# Tuning a minibinder against a Thiothrix DUF3558 protein

The target is a DUF3558 domain-containing protein from Thiothrix, possibly just one domain of it. Its binding site combines strands, surrounding loops and short helical stretches. The binder is a 63-residue minibinder with two helices. Every structure and binding effect here comes from computation rather than measurement.

Target sequence: MKKYNKIFATVFFLTLLPLSACGKGATEPQAEKASEIKPVDVCNLLTQVEVDSLFGKSVGAGKPDSAVPHVQGCIWPATGIPSFILQVLPAPASVHSSIDPGESYQVIDLEGLGDQAAVAIQQANPQYGTATGVAILGLAKGDYMVTLSPVRLDIQESSPQFELLKKLANNAVQKL

Starting binder: MSEEEKKRKELKKRLYKLYFKMMGYLEIVLQAEEDGNEEMAEKFQKKYDKAAEAYKKVLEELS

Predicted structure:
Amino acid sequence: MKKYNKIFATVFFLTLLPLSACGKGATEPQAEKASEIKPVDVCNLLTQVEVDSLFGKSVGAGKPDSAVPHVQGCIWPATGIPSFILQVLPAPASVHSSIDPGESYQVIDLEGLGDQAAVAIQQANPQYGTATGVAILGLAKGDYMVTLSPVRLDIQESSPQFELLKKLANNAVQKL
Amino acid sequence: MSEEEKKRKELKKRLYKLYFKMMGYLEIVLQAEEDGNEEMAEKFQKKYDKAAEAYKKVLEELS
């Protein structure tokens, strides 16, 4: 029970990032100049069958998430601890450098996907309790980048689920 | 390219770097909380919060 409350509080903080419009720092209205893409129904960029295939089971509809300025997203499952996050951002100059979280990750370029694509691989670290696995796949085409983050799906670069992840990224970005 | 255009380009690069740094810290927090490692979860939650604060400041500079 306490573990889920802590995890929920973390996700709650992310989804409820203070977007206070109090005086100077009204970030959302001013943020529209830095976000040059049209509103996107991100949860509809992938079909339920596609998402269920990634999970290996039925997980229901996703929940829209746009608490972070300039990022439009969808989280699965819609309730509880997030396991998969799909996001749309303006296309960056470099996907590789943009999706690099730094500490404990290695970023690898992916050939033949969109204009640019890369994957951030989390490295195993017993001190952090992390295991090696795919953390973020980014794919840019035209004006958009999609990112697919299987945060709790334990997808390895060598597994069939990684090939599925790449296919889903391409399917999502083509609808933009 | 003007100095203002160069500054905006660098700020946009920094915005993306900060955002994905936040995503990386969040993943570590979620794994630590699932493992019951409250100390590590709190450590990386603080890193997330600092990156989020920096993200907001960069966003304000871009406005």

Each mutant is built on the running best and compared with it.

## 1. F20Y/L30F

Would dropping F20Y/L30F from the panel mean missing a better binder? No, predicted binding declines sharply, and the mutant cannot be placed reliably. Binder Phe20 sits among target Leu89, Ile99, Ile136 and Met145, while binder Leu30 has no lasting contact. A hydroxyl may be unwelcome in that greasy pocket, but either mutation could be responsible.

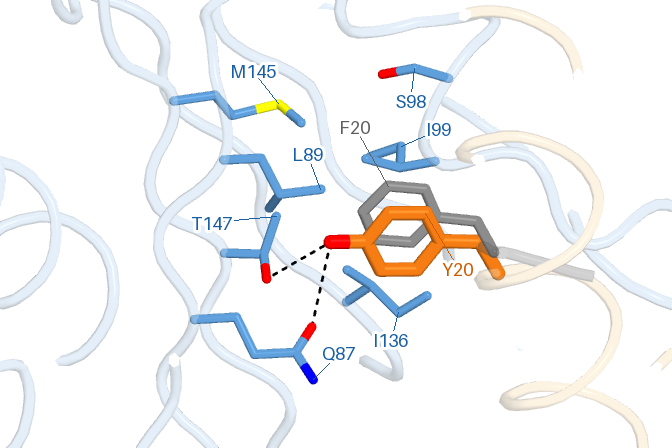
F20Y near target Leu89, Ile99, Ile136 and Met145, with the old side chain gray, the new one orange and target residues blue. In every panel, a dashed line is a polar contact in that particular model; the text goes by what most predictions agree on, which may be fewer bonds.

## 2. Y19M/M40R

Is it true that Y19M/M40R would leave binding unaffected? No, it is predicted to drop steeply, with no trustworthy binding arrangement. Binder Tyr19 lies against target Val68 and Val71 and hydrogen-bonds to Gln87, a bond methionine is poorly equipped to replace. Binder Met40, on the second helix, rests on target Tyr128. Their separate contributions are unknown.

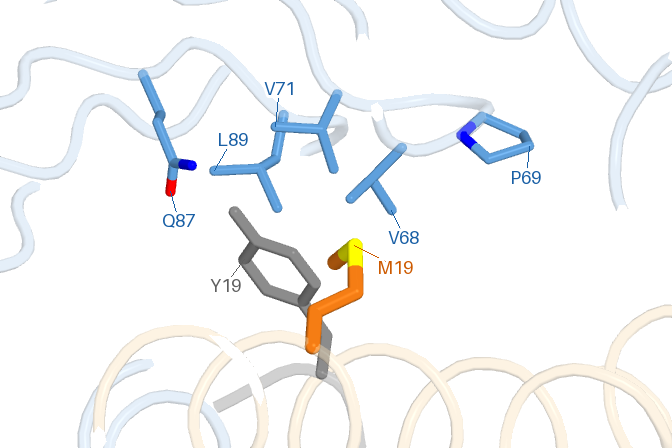
Y19M beside target Val68, Val71 and Gln87.

## 3. G24I

Suppose G24I were introduced. What would happen to binding? It is predicted to improve. Binder Gly24, on the first helix, offers only a backbone hydrogen bond to target Tyr105. Isoleucine instead nestles against target Pro101, Tyr105 and Ile136, apparently filling vacant hydrophobic space, and binder Met23 also reaches that Ile136. G24I joins the running best.

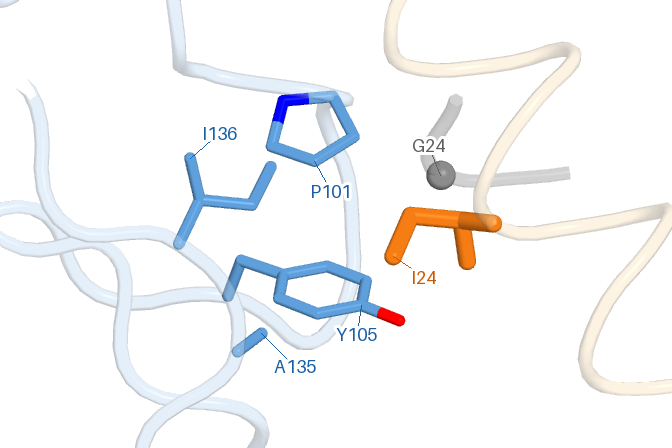
G24I among target Pro101, Tyr105 and Ile136.

## 4. K17W

Does K17W make the binder stickier? No, it is predicted to be far less sticky, and no dependable placement emerges. Binder Lys17 only grazes target Ser98 and Asp100. A rigid, bulky ring may fit this polar rim poorly.

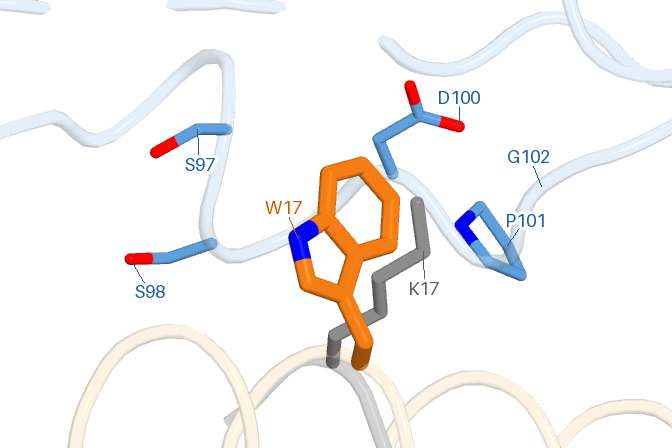
K17W, overlaid on the earlier design's pose, near target Ser98 and Asp100.

## 5. K56S

Would skipping K56S mean overlooking a better binder? No, modelled binding is about the same. Binder Lys56, on the second helix, has no regular partner, and serine merely brushes target Leu14. The binder repositions and its Lys12 pairs with target Glu36, without evident benefit. Lys56 stays.

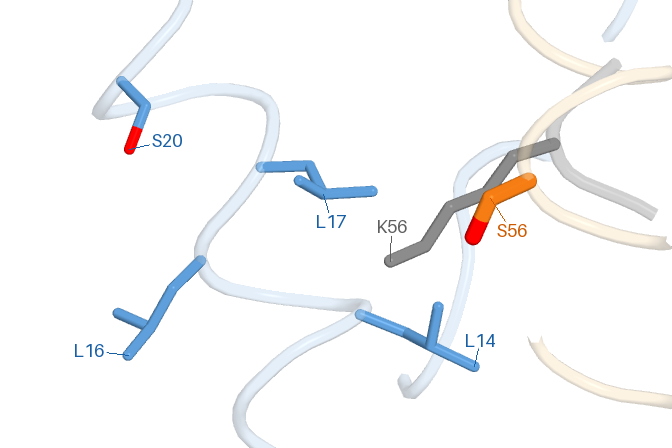
K56S near target Leu14 and Leu17.

## 6. I24F

Would I24F leave binding untouched? No, it is predicted to fall a long way. Binder Phe24 keeps isoleucine's contacts with target Pro101 and Tyr105, but both it and binder Met23 lose target Ile136. The space seems to favor a compact branched side chain over a broad ring.

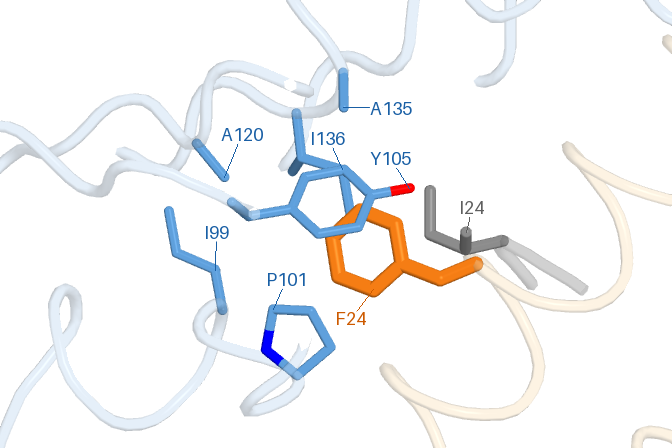
I24F beside target Pro101, Tyr105 and Ile136.

## 7. S63D

What would happen if S63D were introduced? Binding is expected to weaken. Neither serine nor aspartate at the binder's C-terminus holds on to the target. Binder Leu59 even gains target Leu19, so the contacts don't explain the decline.

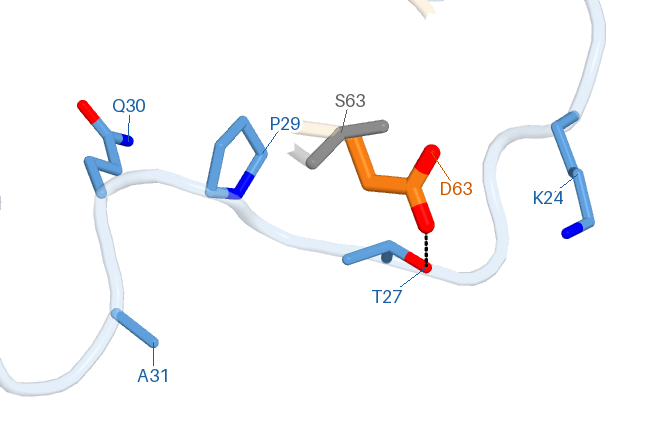
S63D with target Lys24, Thr27 and Pro29.

## 8. E34I

Is the binder stickier with E34I? Yes, the prediction says so. Binder Glu34, late in the first helix, forms a salt bridge with target Arg152; isoleucine leans on target Ile81 instead. Binder Ile28 and Leu30 gain target Thr130 and Arg152, while binder Met23 trades target Ile136 for Gln87. The added packing plausibly outweighs the lost charge pair. E34I is carried forward.

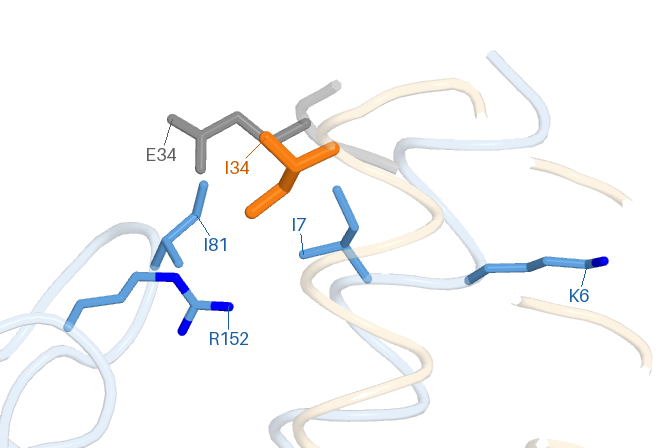
E34I near target Ile81 and Arg152.

## 9. Y16L/E33R

Would leaving out Y16L/E33R cost us a better binder? No, computed binding is much weaker, and the binder moves. At binder position 16, leucine keeps target Pro92 and Ser98 but loses tyrosine's contacts with Leu89 and Met145 and its hydrogen bond to the Pro90 backbone. Binder Arg33 gives up glutamate's contact with target Lys6, perhaps through charge repulsion. Both mutations could contribute.

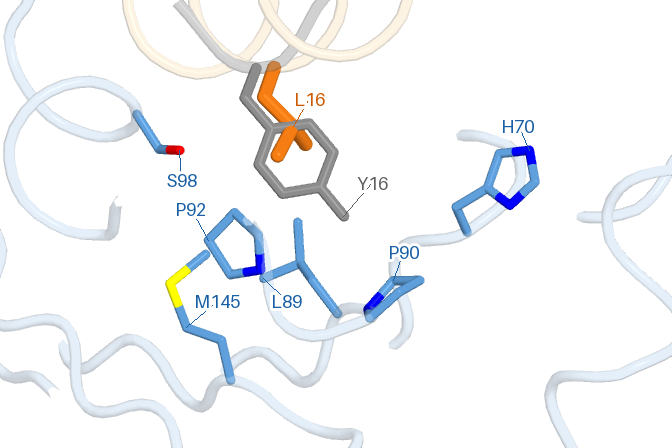
Y16L among target Leu89, Pro90, Pro92 and Met145.

## 10. Q31R

Is binding indifferent to Q31R? No, a large drop is predicted. Binder Gln31 hydrogen-bonds to target Arg152, whereas arginine only skims that residue and Gly129. Binder Ile28 and Met40 also lose their hold on the target's Gly129–Thr130 loop. Replacing a hydrogen-bond acceptor with a positive charge next to an arginine is the likely problem.

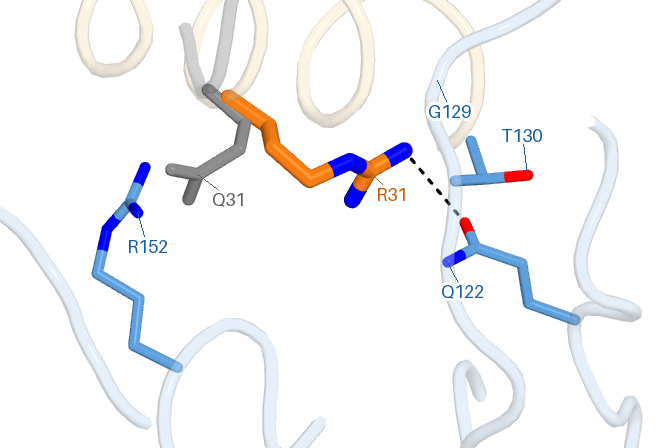
Q31R near target Gly129, Thr130 and Arg152.

## 11. E38K

Suppose the binder carried E38K. How would it fare? Predicted binding changes little. Binder Glu38, early in the second helix, makes only glancing contact with target Lys3, and lysine finds no partner. The position seems peripheral in this arrangement. Glu38 stays.

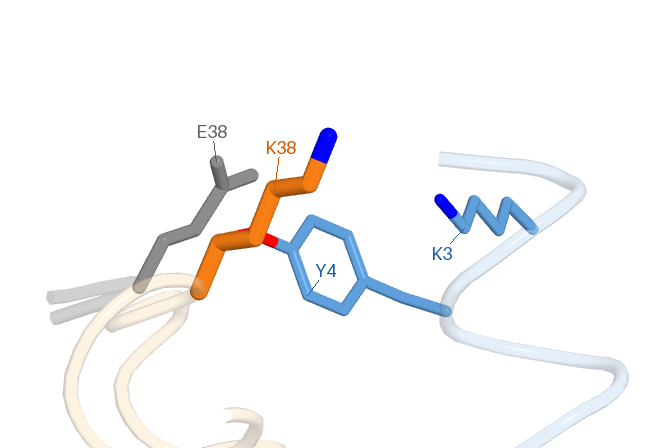
E38K near target Lys3 and Tyr4.

## 12. E27N/I34D

Does E27N/I34D give a stickier binder? No, it is modelled as much less sticky. Binder Glu27 touches target Val151 and forms a salt bridge with Arg152; asparagine keeps only Val151. Binder Asp34 takes over the bridge but abandons target Ile81, and binder Gln31 loses its bond to target Arg152. Lost packing at 34 would fit the E34I result, though the two mutations aren't separated here.

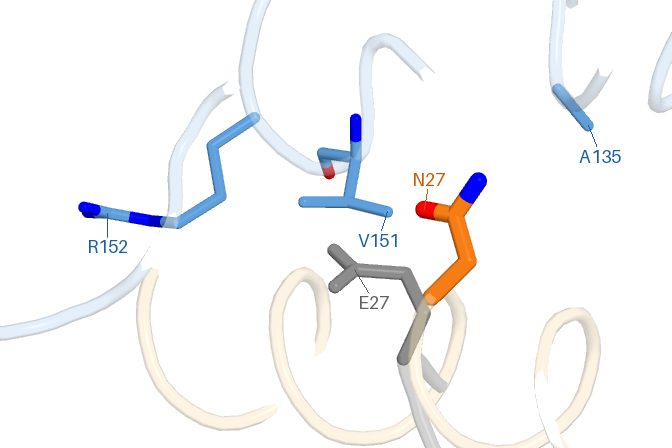
E27N beside target Val151 and Arg152.

## 13. L62E

Would passing over L62E mean missing an improvement? No, predicted binding declines. Neither residue at binder position 62, late in the second helix, engages the target consistently. Binder Met23 loses target Gln87, but new contacts appear elsewhere, leaving the cause unclear.

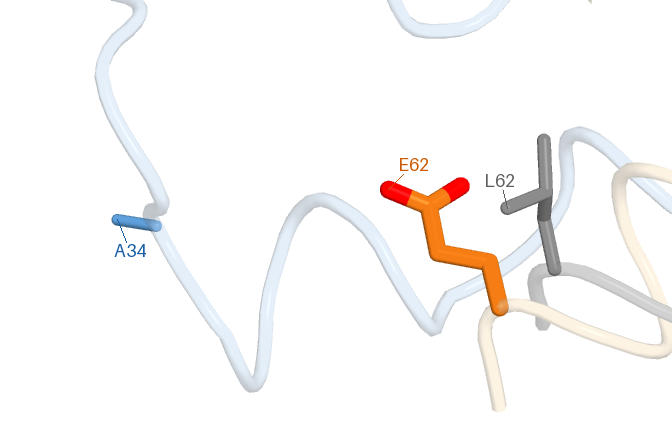
L62E with target Ala34.

## 14. E27N/N37E

Is it true that E27N/N37E would make no difference? No, binding is predicted to rise greatly. Binder Asn27 gives up glutamate's contacts with target Val151 and Arg152 and hydrogen-bonds to the backbone of Ala135 and Pro150. The binder resettles, its Tyr19 gaining target Leu89 and a hydrogen bond to Thr147, while its Phe20 lets go of that leucine.

Binder position 37, in the loop between the helices, has no stable contact before or after. The new backbone bonds are an appealing explanation, but Asn27 did not form them alongside I34D, and neither mutation is tested alone. Both enter the running best.

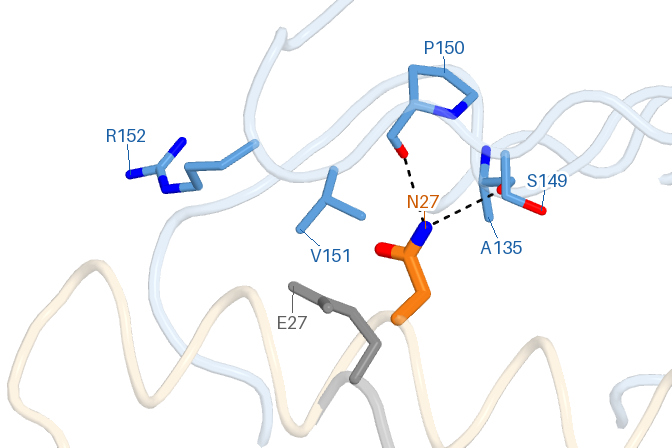
E27N near target Ala135, Pro150 and Arg152.

## 15. N27T

What would N27T do to binding? It is expected to weaken considerably. Binder Thr27 touches target Val151 but loses asparagine's backbone bonds. The binder shifts, and its Tyr19 loses target Leu89 and Thr147. Threonine is polar too, but probably lacks the amide's reach and geometry.

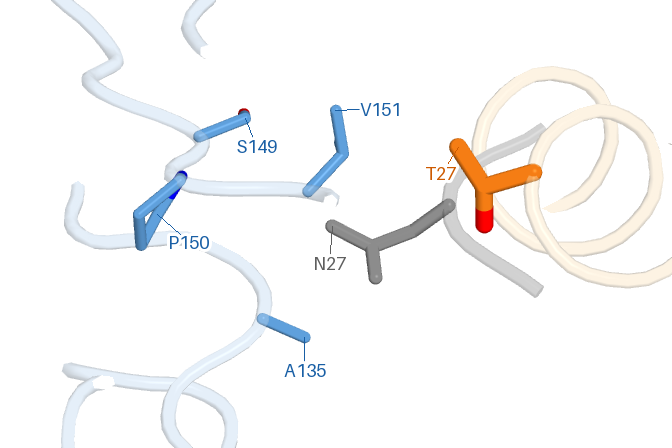
N27T beside target Ala135, Pro150 and Val151.

## 16. N27F

Does N27F add stickiness? No, the mutant is predicted to be far less sticky. Binder Phe27 finds target Pro82, Ile85 and Val151, but the backbone bonds vanish and binder Tyr19 loses the same contacts as with threonine. Hydrophobic bulk apparently cannot replace the amide as an anchor.

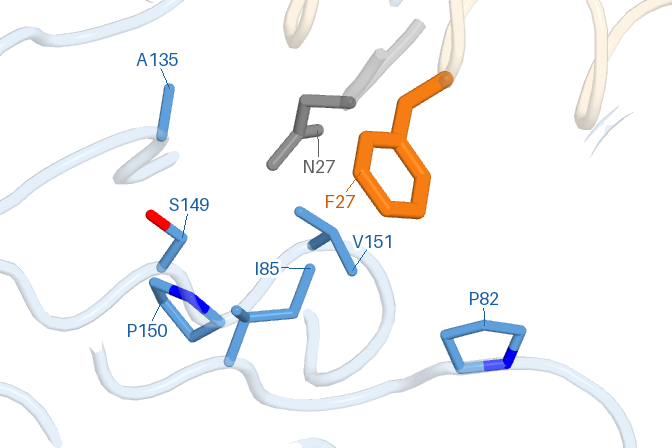
N27F among target Pro82, Ile85 and Val151.

## What this target wants

The best design overall is mutant 14, carrying G24I/E27N/E34I/N37E. It is predicted to bind far better than the start, with a confidently modelled interface.

Final binder: MSEEEKKRKELKKRLYKLYFKMMIYLNIVLQAEIDGEEEMAEKFQKKYDKAAEAYKKVLEELS

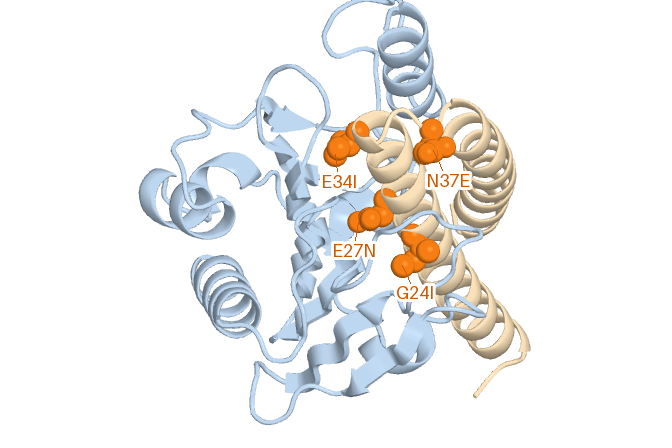
The final complex, with the target pale blue, the binder pale orange and side chains that differ from the start as orange spheres.

The predictions favor an aromatic core on the binder's first helix: Tyr16 bonding to the target's Pro90 backbone, Tyr19 to target Gln87 and Thr147, and Phe20 filling the pocket by target Ile99, Ile136 and Met145. These three were only changed in double mutants, so their individual weights are uncertain.

Further along, the predictions favor branched hydrophobic side chains at binder 24, against target Pro101 and Tyr105, and at 34, against target Ile81. Amides suit binder 27, which grips the target's Ala135 and Pro150 backbone, and 31, which ends up bonded to target Gln122. The second helix adds support, with binder Met40 and Phe44 on target Tyr128, and binder Tyr55 and Leu59 on target Pro69. Binder Glu37 belongs to the favored combination, though its role is unexplained.

The predictions argue against large rings at binder 17, 24 and 27, threonine at 27, arginine at 31, and acidic residues at 62 and 63.